# Redesigning a minibinder for an SCP2 domain-containing protein

The target is an SCP2 domain-containing protein from a Myxococcales bacterium.

Target sequence: MVRRNPTEEQQMTPAEVFTDRIAKAAAAAAGGPNAAVYQFNVTGDGGGEWIVNMGEGTVAEGTDEDAECTITVTAEDFLGMVTGEVAGPQLFMTGRLQVGGNMALAMQLGSLLR

Starting binder sequence: SKVEELREFLEEFRIWQEVFEEESEKLIRKIIEELEKGNREESRRKIREILEELDIVIRNQETFYRFSLKDLKEMVRKELQ

Every structure and outcome here comes from a computer prediction, and none has been measured.

## Trial 1: E12A/E23K

Problem: Is E12A/E23K a predicted gain, loss or neutral change for binding?

Solution: A loss. The binder's Glu12 forms a salt bridge with the target's Arg114 and a hydrogen bond to the backbone of Ser111, and alanine can make neither. Lys23 gives up Glu23's hydrogen bond to the target's Gln90 and lies against Met93 and Thr94. Either swap could be responsible, and the starting design remains the incumbent.

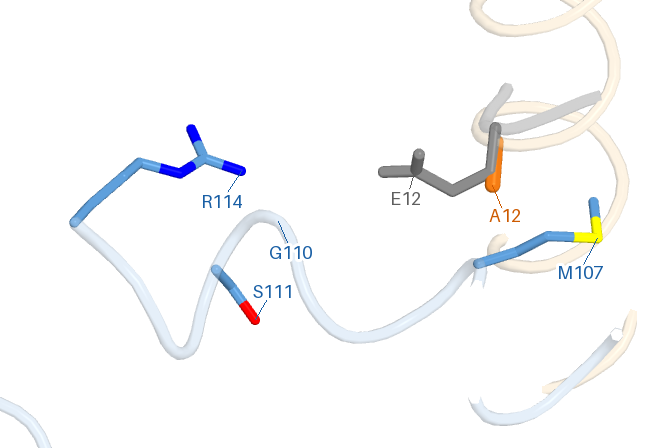
E12A beside the target's Met107, Gly110, Ser111 and Arg114, with the old side chain gray, the new one orange and target residues blue. In every panel, a dashed line is a polar contact in that particular model; a bond that most other predictions lack is treated as absent in the text.

## Trial 2: E23L

Problem: Would E23L hurt the binder's predicted grip on the target?

Solution: No, it would improve it. Leu23, on the binder's first helix, also forgoes the hydrogen bond to the target's Gln90 and rests against Met93 and Thr94. A nonpolar side chain plausibly suits the methionine and the threonine's methyl group. E23L is carried forward.

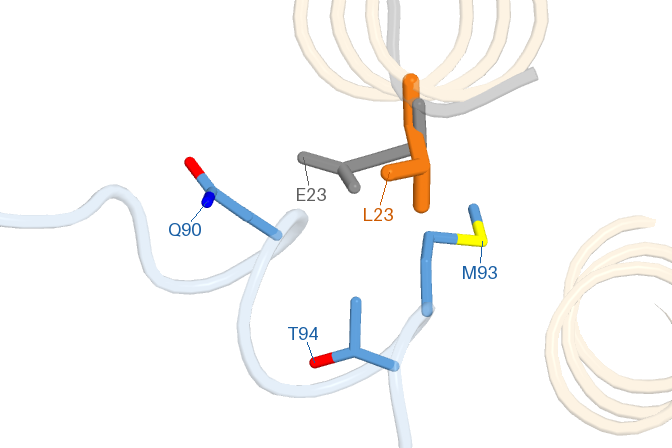
E23L with the target's Gln90, Met93 and Thr94.

## Trial 3: F9H/D71T

Problem: Would F9H/D71T make modelled binding worse or better?

Solution: Much worse. The binder's Phe9 covers the target's Ala104 and Met107, whereas the smaller, more polar histidine only grazes Met107. On the second helix, Thr71 loses Asp71's hydrogen bonds to the backbone of the target's Met103 and Ala104. Both swaps loosen the same patch, so the blame cannot be divided.

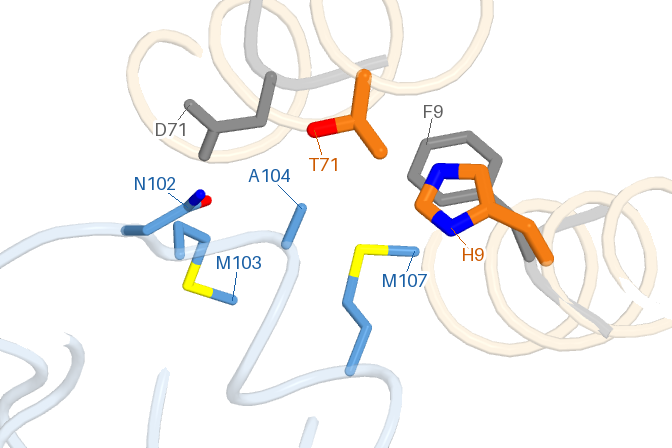
F9H and D71T with the target's Asn102, Met103, Ala104 and Met107.

## Trial 4: V57N/F64L

Problem: Is predicted binding gained or reduced with V57N/F64L?

Solution: Sharply reduced, with no reliable placement for the binder. In the incumbent, Val57 brushes the target's Met93, while Phe64 sits against Met103 and Met107. One swap adds polarity and the other removes an aromatic ring, and either could weaken contact with these methionines.

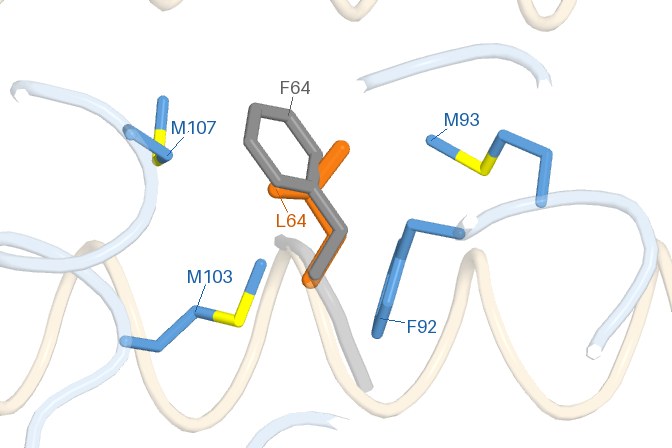
F64L with the target's Phe92, Met93, Met103 and Met107.

## Trial 5: S68D

Problem: Does S68D count as a gain, a loss or neutral for computed binding?

Solution: A large loss, leaving the binding geometry uncertain. The binder's Ser68 lies just within reach of the target's Met103 and Met107. Aspartate probably brings a charge to a place where it is poorly hydrated and the methionines cannot compensate.

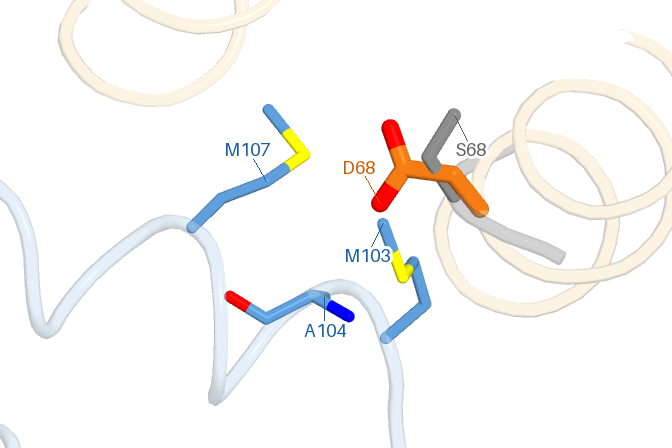
S68D with the target's Met103, Ala104 and Met107.

## Trial 6: V57E

Problem: Would V57E be expected to hurt the binder's grip?

Solution: Yes, severely, and no dependable complex emerges. The binder's Val57 has only a glancing contact with the target's Met93, which hardly accounts for so large an effect. A longer, charged side chain may be unwelcome beside that methionine.

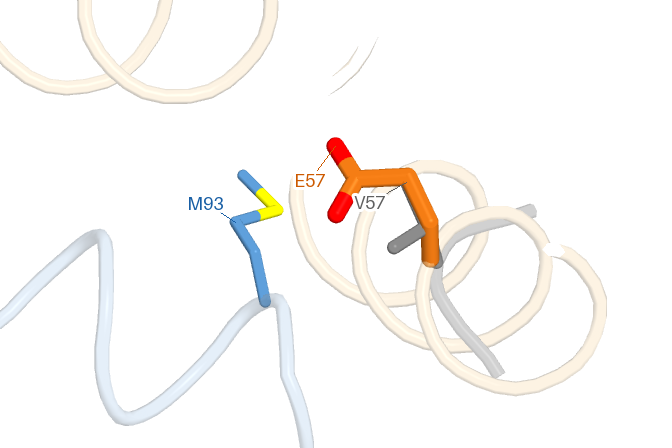
V57E, overlaid on the earlier design's pose, with the target's Met93.

## Trial 7: F13Y/W16D/F64W

Problem: Would F13Y/W16D/F64W leave the binder worse or better in the prediction?

Solution: Far worse, with no trustworthy binding position. The binder's Trp16 spans the target's Pro89, Phe92, Met103 and Met107, and aspartate replaces that broad ring with a small charged group. It is a natural suspect, but the other swaps enlarge Phe13 and Phe64, both of which meet the target's Met107, so crowding may contribute.

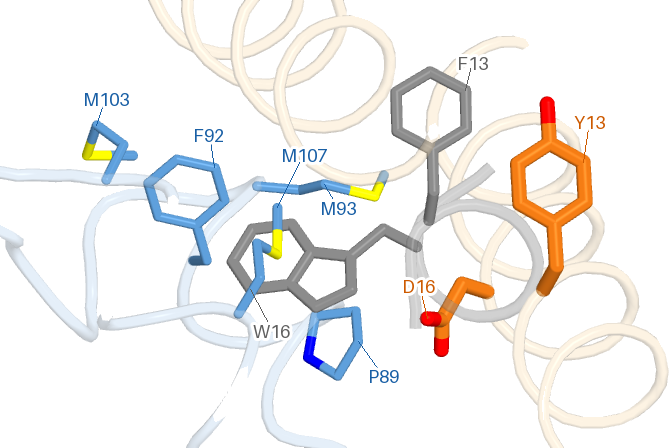
W16D and F13Y with the target's Pro89, Phe92, Met93, Met103 and Met107.

## Trial 8: I56E/F67I

Problem: Is modelled binding gained or reduced with I56E/F67I?

Solution: Greatly reduced. The binder's Glu56 keeps Ile56's contact with the target's Thr94 and adds Gly95, and Ile67 meets the target's Met103 more fully than Phe67 does. The binder's Thr63 slips off the target's Phe92. These modest shifts do not explain the drop, though an unpaired charge at 56 could be costly.

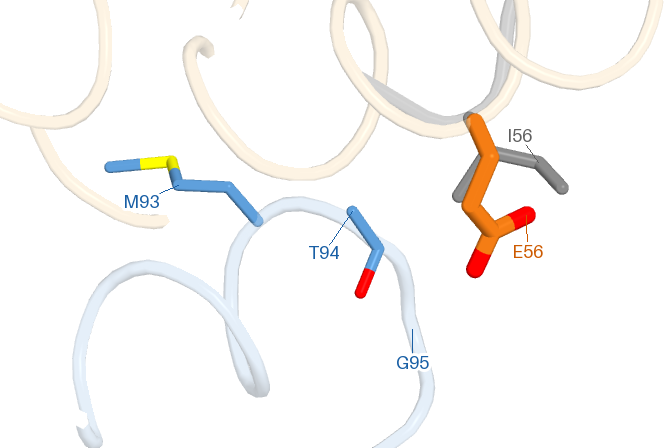
I56E with the target's Met93, Thr94 and Gly95.

## Trial 9: F13L/I56L

Problem: Gain, loss or neutral: what is the prediction for F13L/I56L?

Solution: A large loss. The binder's Leu13 still reaches the target's Met107, and Leu56 still reaches Thr94, while the binder's Thr63 again leaves the target's Phe92. The contacts offer little explanation. Side-chain shape may matter even when the chemistry stays nonpolar.

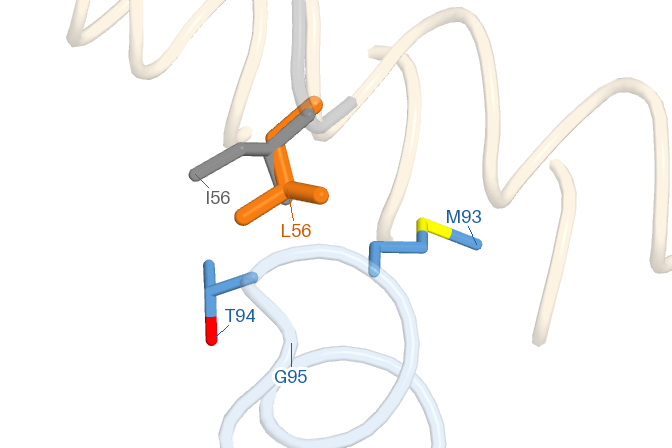
I56L with the target's Met93, Thr94 and Gly95.

## Trial 10: F9W

Problem: Would F9W hurt the modelled grip?

Solution: Yes, it would weaken it. The binder's Trp9 keeps Phe9's contacts with the target's Ala104 and Met107 and adds a hydrogen bond to the Ala104 backbone. Binder Glu5 and Met75 also reach the target's Gln108 and Leu105, respectively. However, binder Asp71 loses its own bond to Ala104, and Phe64 leaves the target's Met103. The larger ring seems to unsettle the second helix's fit.

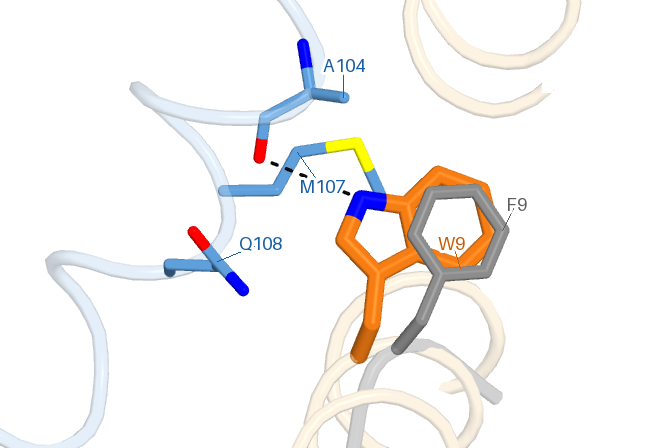
F9W with the target's Ala104, Met107 and Gln108.

## Trial 11: E8K/W16E/D71E

Problem: Would E8K/W16E/D71E make predicted binding worse or better?

Solution: Much worse, and the binder's placement is unresolved. The swaps reverse the charge of Glu8, which skims the target's Ser111, and lengthen Asp71, which bonds to the target's backbone. They also put an acid in place of Trp16, facing the target's Pro89, Phe92 and methionines. That echoes trial 7, although neither trial isolates position 16.

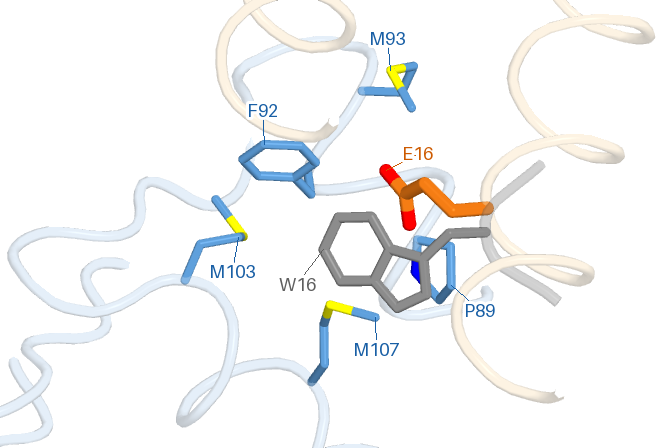
W16E with the target's Pro89, Phe92, Met93, Met103 and Met107.

## Trial 12: N60Y

Problem: Is computed binding gained or reduced with N60Y?

Solution: Heavily reduced, with no credible docked arrangement. The binder's Asn60 nestles against the target's Phe92 and Met93 and hydrogen-bonds to the backbone of both. Tyrosine cannot reproduce that compact amide geometry and is probably too bulky for the space.

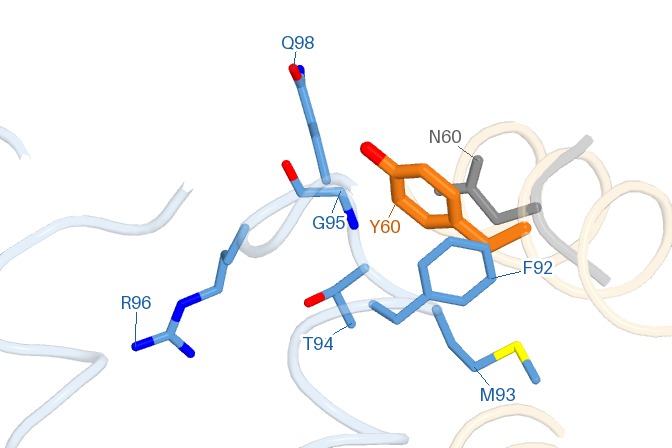
N60Y, overlaid on the earlier design's pose, with the target's Phe92, Met93, Thr94, Gly95, Arg96 and Gln98.

## Trial 13: F64L

Problem: Is F64L alone a predicted gain, loss or neutral change?

Solution: A large loss. The binder's Leu64 still touches the target's Met103 and Met107 and adds Met93, but binder Asp71 loses its bond to the backbone of the target's Ala104. A flat aromatic face probably fits among the methionines better than a branched chain. This swap could be enough to account for trial 4.

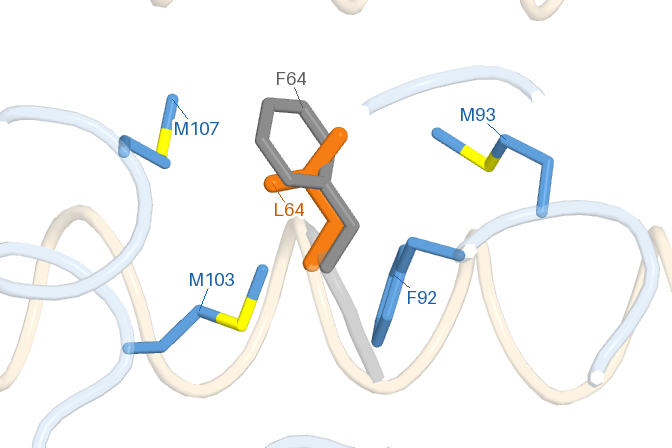
F64L with the target's Phe92, Met93, Met103 and Met107.

## Trial 14: I56T/F67R/D71E

Problem: Would I56T/F67R/D71E hurt the predicted grip?

Solution: No, it would improve it. Where the binder's Phe67 only grazes the target's Met103, Arg67 lies along it and hydrogen-bonds to the backbone of Val99 and Gly101. Glu71 trades Asp71's backbone bonds for one to the target's Asn102, and Thr56 stays on Thr94. Long polar side chains appear to suit this strand and loop, though no swap can be credited alone.

The binder's Thr63 leaves the target's Phe92 here too, so that separation is a poor explanation for trials 8 and 9. All three swaps join the incumbent.

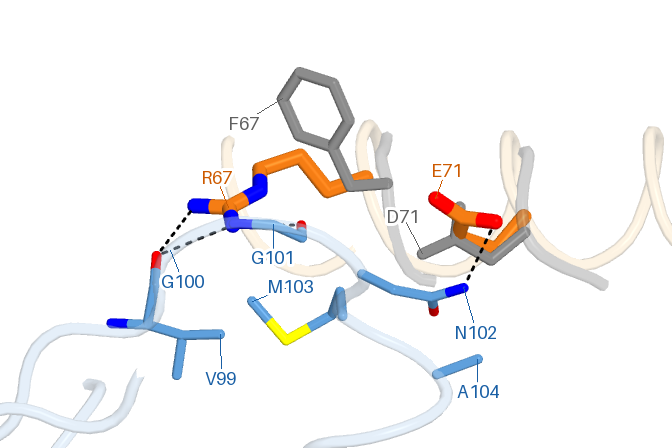
F67R and D71E with the target's Val99, Gly100, Gly101, Asn102, Met103 and Ala104.

## Trial 15: L23E/I32R/V57A

Problem: Would L23E/I32R/V57A make modelled binding worse or better?

Solution: Neither, it stays about the same. The binder's Glu23 touches the target's Gln90 and Met93 in place of Leu23's Thr94, Ala57 settles against Met93, and position 32 makes no lasting target contact as either residue. Leucine's earlier advantage may depend on context, or the other swaps may offset its removal. The incumbent stays.

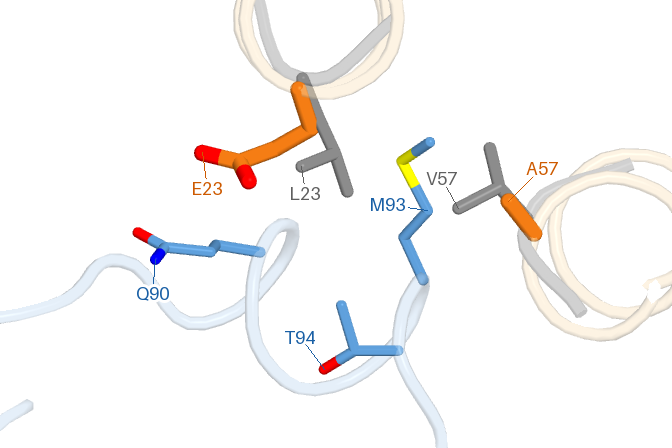
L23E and V57A with the target's Gln90, Met93 and Thr94.

## Trial 16: E12Q/W16F/F64Y

Problem: Is predicted binding gained or reduced with E12Q/W16F/F64Y?

Solution: Reduced. The binder's Phe16 and Tyr64 keep their predecessors' contacts and add the target's Met93 and Phe92, respectively. But neutral Gln12 loses the salt bridge to the target's Arg114, binder Phe9 and Phe13 leave the target's Ala104 and Met107, and Glu71 shifts its hydrogen bond from the target's Asn102 to the Met103 backbone. The salt bridge also disappears in trial 1, which suggests it matters without proving it.

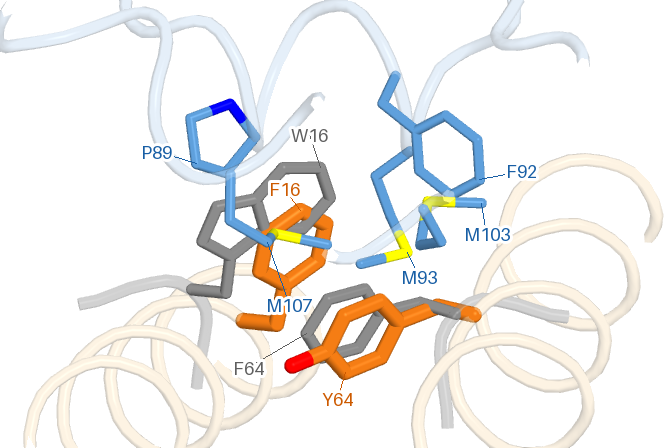
W16F and F64Y with the target's Pro89, Phe92, Met93, Met103 and Met107.

## Trial 17: Q61W/T63S

Problem: Does Q61W/T63S count as a gain, a loss or neutral for computed binding?

Solution: A gain. The binder's Gln61 has no consistent target contact, whereas Trp61 rests on the target's Met93. Ser63, like Thr63, only skims the target's Phe92, which binder Phe64 now reaches. Extra aromatic cover for the methionine is a plausible cause, though the swaps are not tested separately. Both are carried forward.

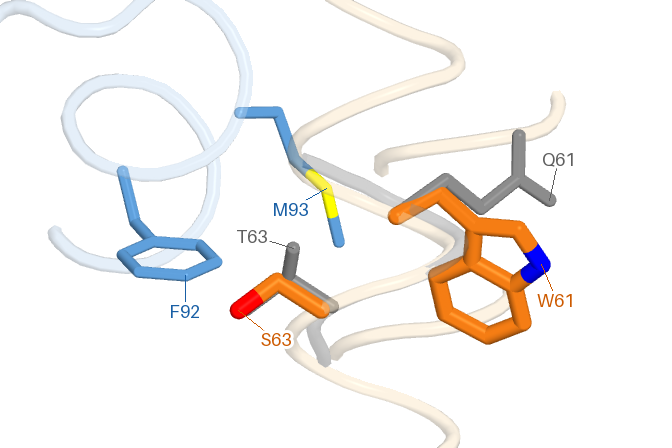
Q61W and T63S with the target's Phe92 and Met93.

## Trial 18: L23K/N60Y/R67A

Problem: Would L23K/N60Y/R67A be expected to hurt the binder's grip?

Solution: Yes, badly, and the complex can no longer be modelled with confidence. The swaps replace Leu23 beside the target's Met93 and Thr94, and remove the side chains through which Asn60 and Arg67 bond to the target's backbone. N60Y is very damaging alone in trial 12, so it may suffice here.

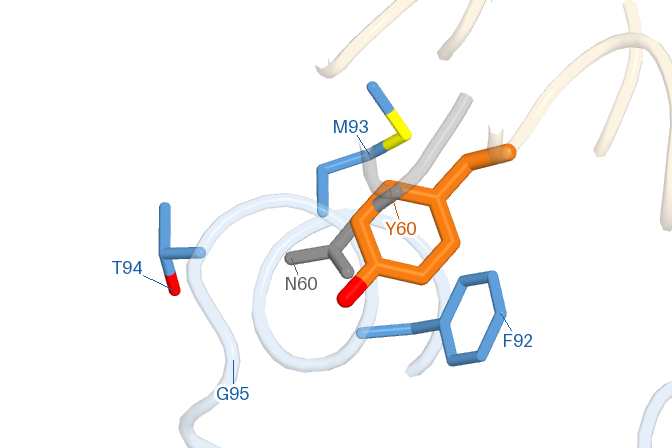
N60Y with the target's Phe92, Met93, Thr94 and Gly95.

## The final design

The best design is the incumbent from trial 17, carrying E23L/I56T/Q61W/T63S/F67R/D71E. Its interface is modelled with confidence, and its predicted binding is far better than the starting design's.

Final binder sequence: SKVEELREFLEEFRIWQEVFEELSEKLIRKIIEELEKGNREESRRKIREILEELDTVIRNWESFYRRSLKELKEMVRKELQ

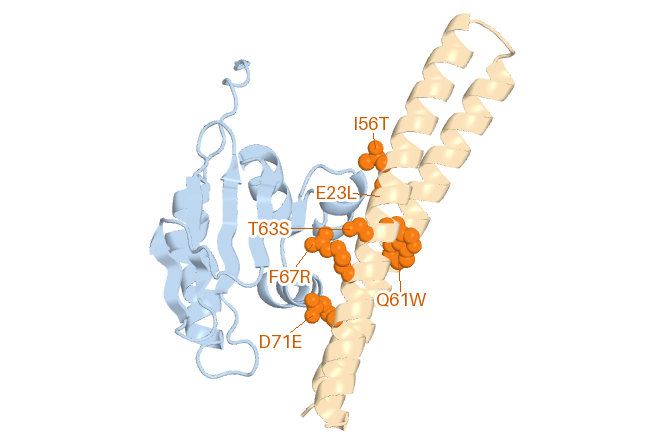
The whole final complex, with the target pale blue, the binder pale orange and side chains that differ from the start as orange spheres.

## What this target wants from a binder

The predictions favor aromatic cover for the target's Pro89, Phe92, Met93, Met103 and Met107, supplied by the binder's Phe9, Phe13, Trp16, Trp61 and Phe64. Shape matters, since both a larger ring at 9 and leucine at 64 lower predicted binding. Nonpolar Val19 and Leu23 extend the contact over the target's Gln90 and Thr94.

They also favor well-placed polar groups. The binder needs the compact Asn60 for the backbone of the target's Phe92 and Met93, and appears to benefit from Glu12 opposite Arg114. The best designs use binder Arg67 for the backbone of the target's Val99 and Gly101, Glu71 for Asn102 and Thr56 beside Thr94, a trio supported only as a set.

The predictions argue against a bulky ring at binder position 60 and against acids facing the methionines at 57, 68 and probably 16. Small, uncharged side chains are the safer choice at 57 and 68, where even a light contact can be sensitive to change.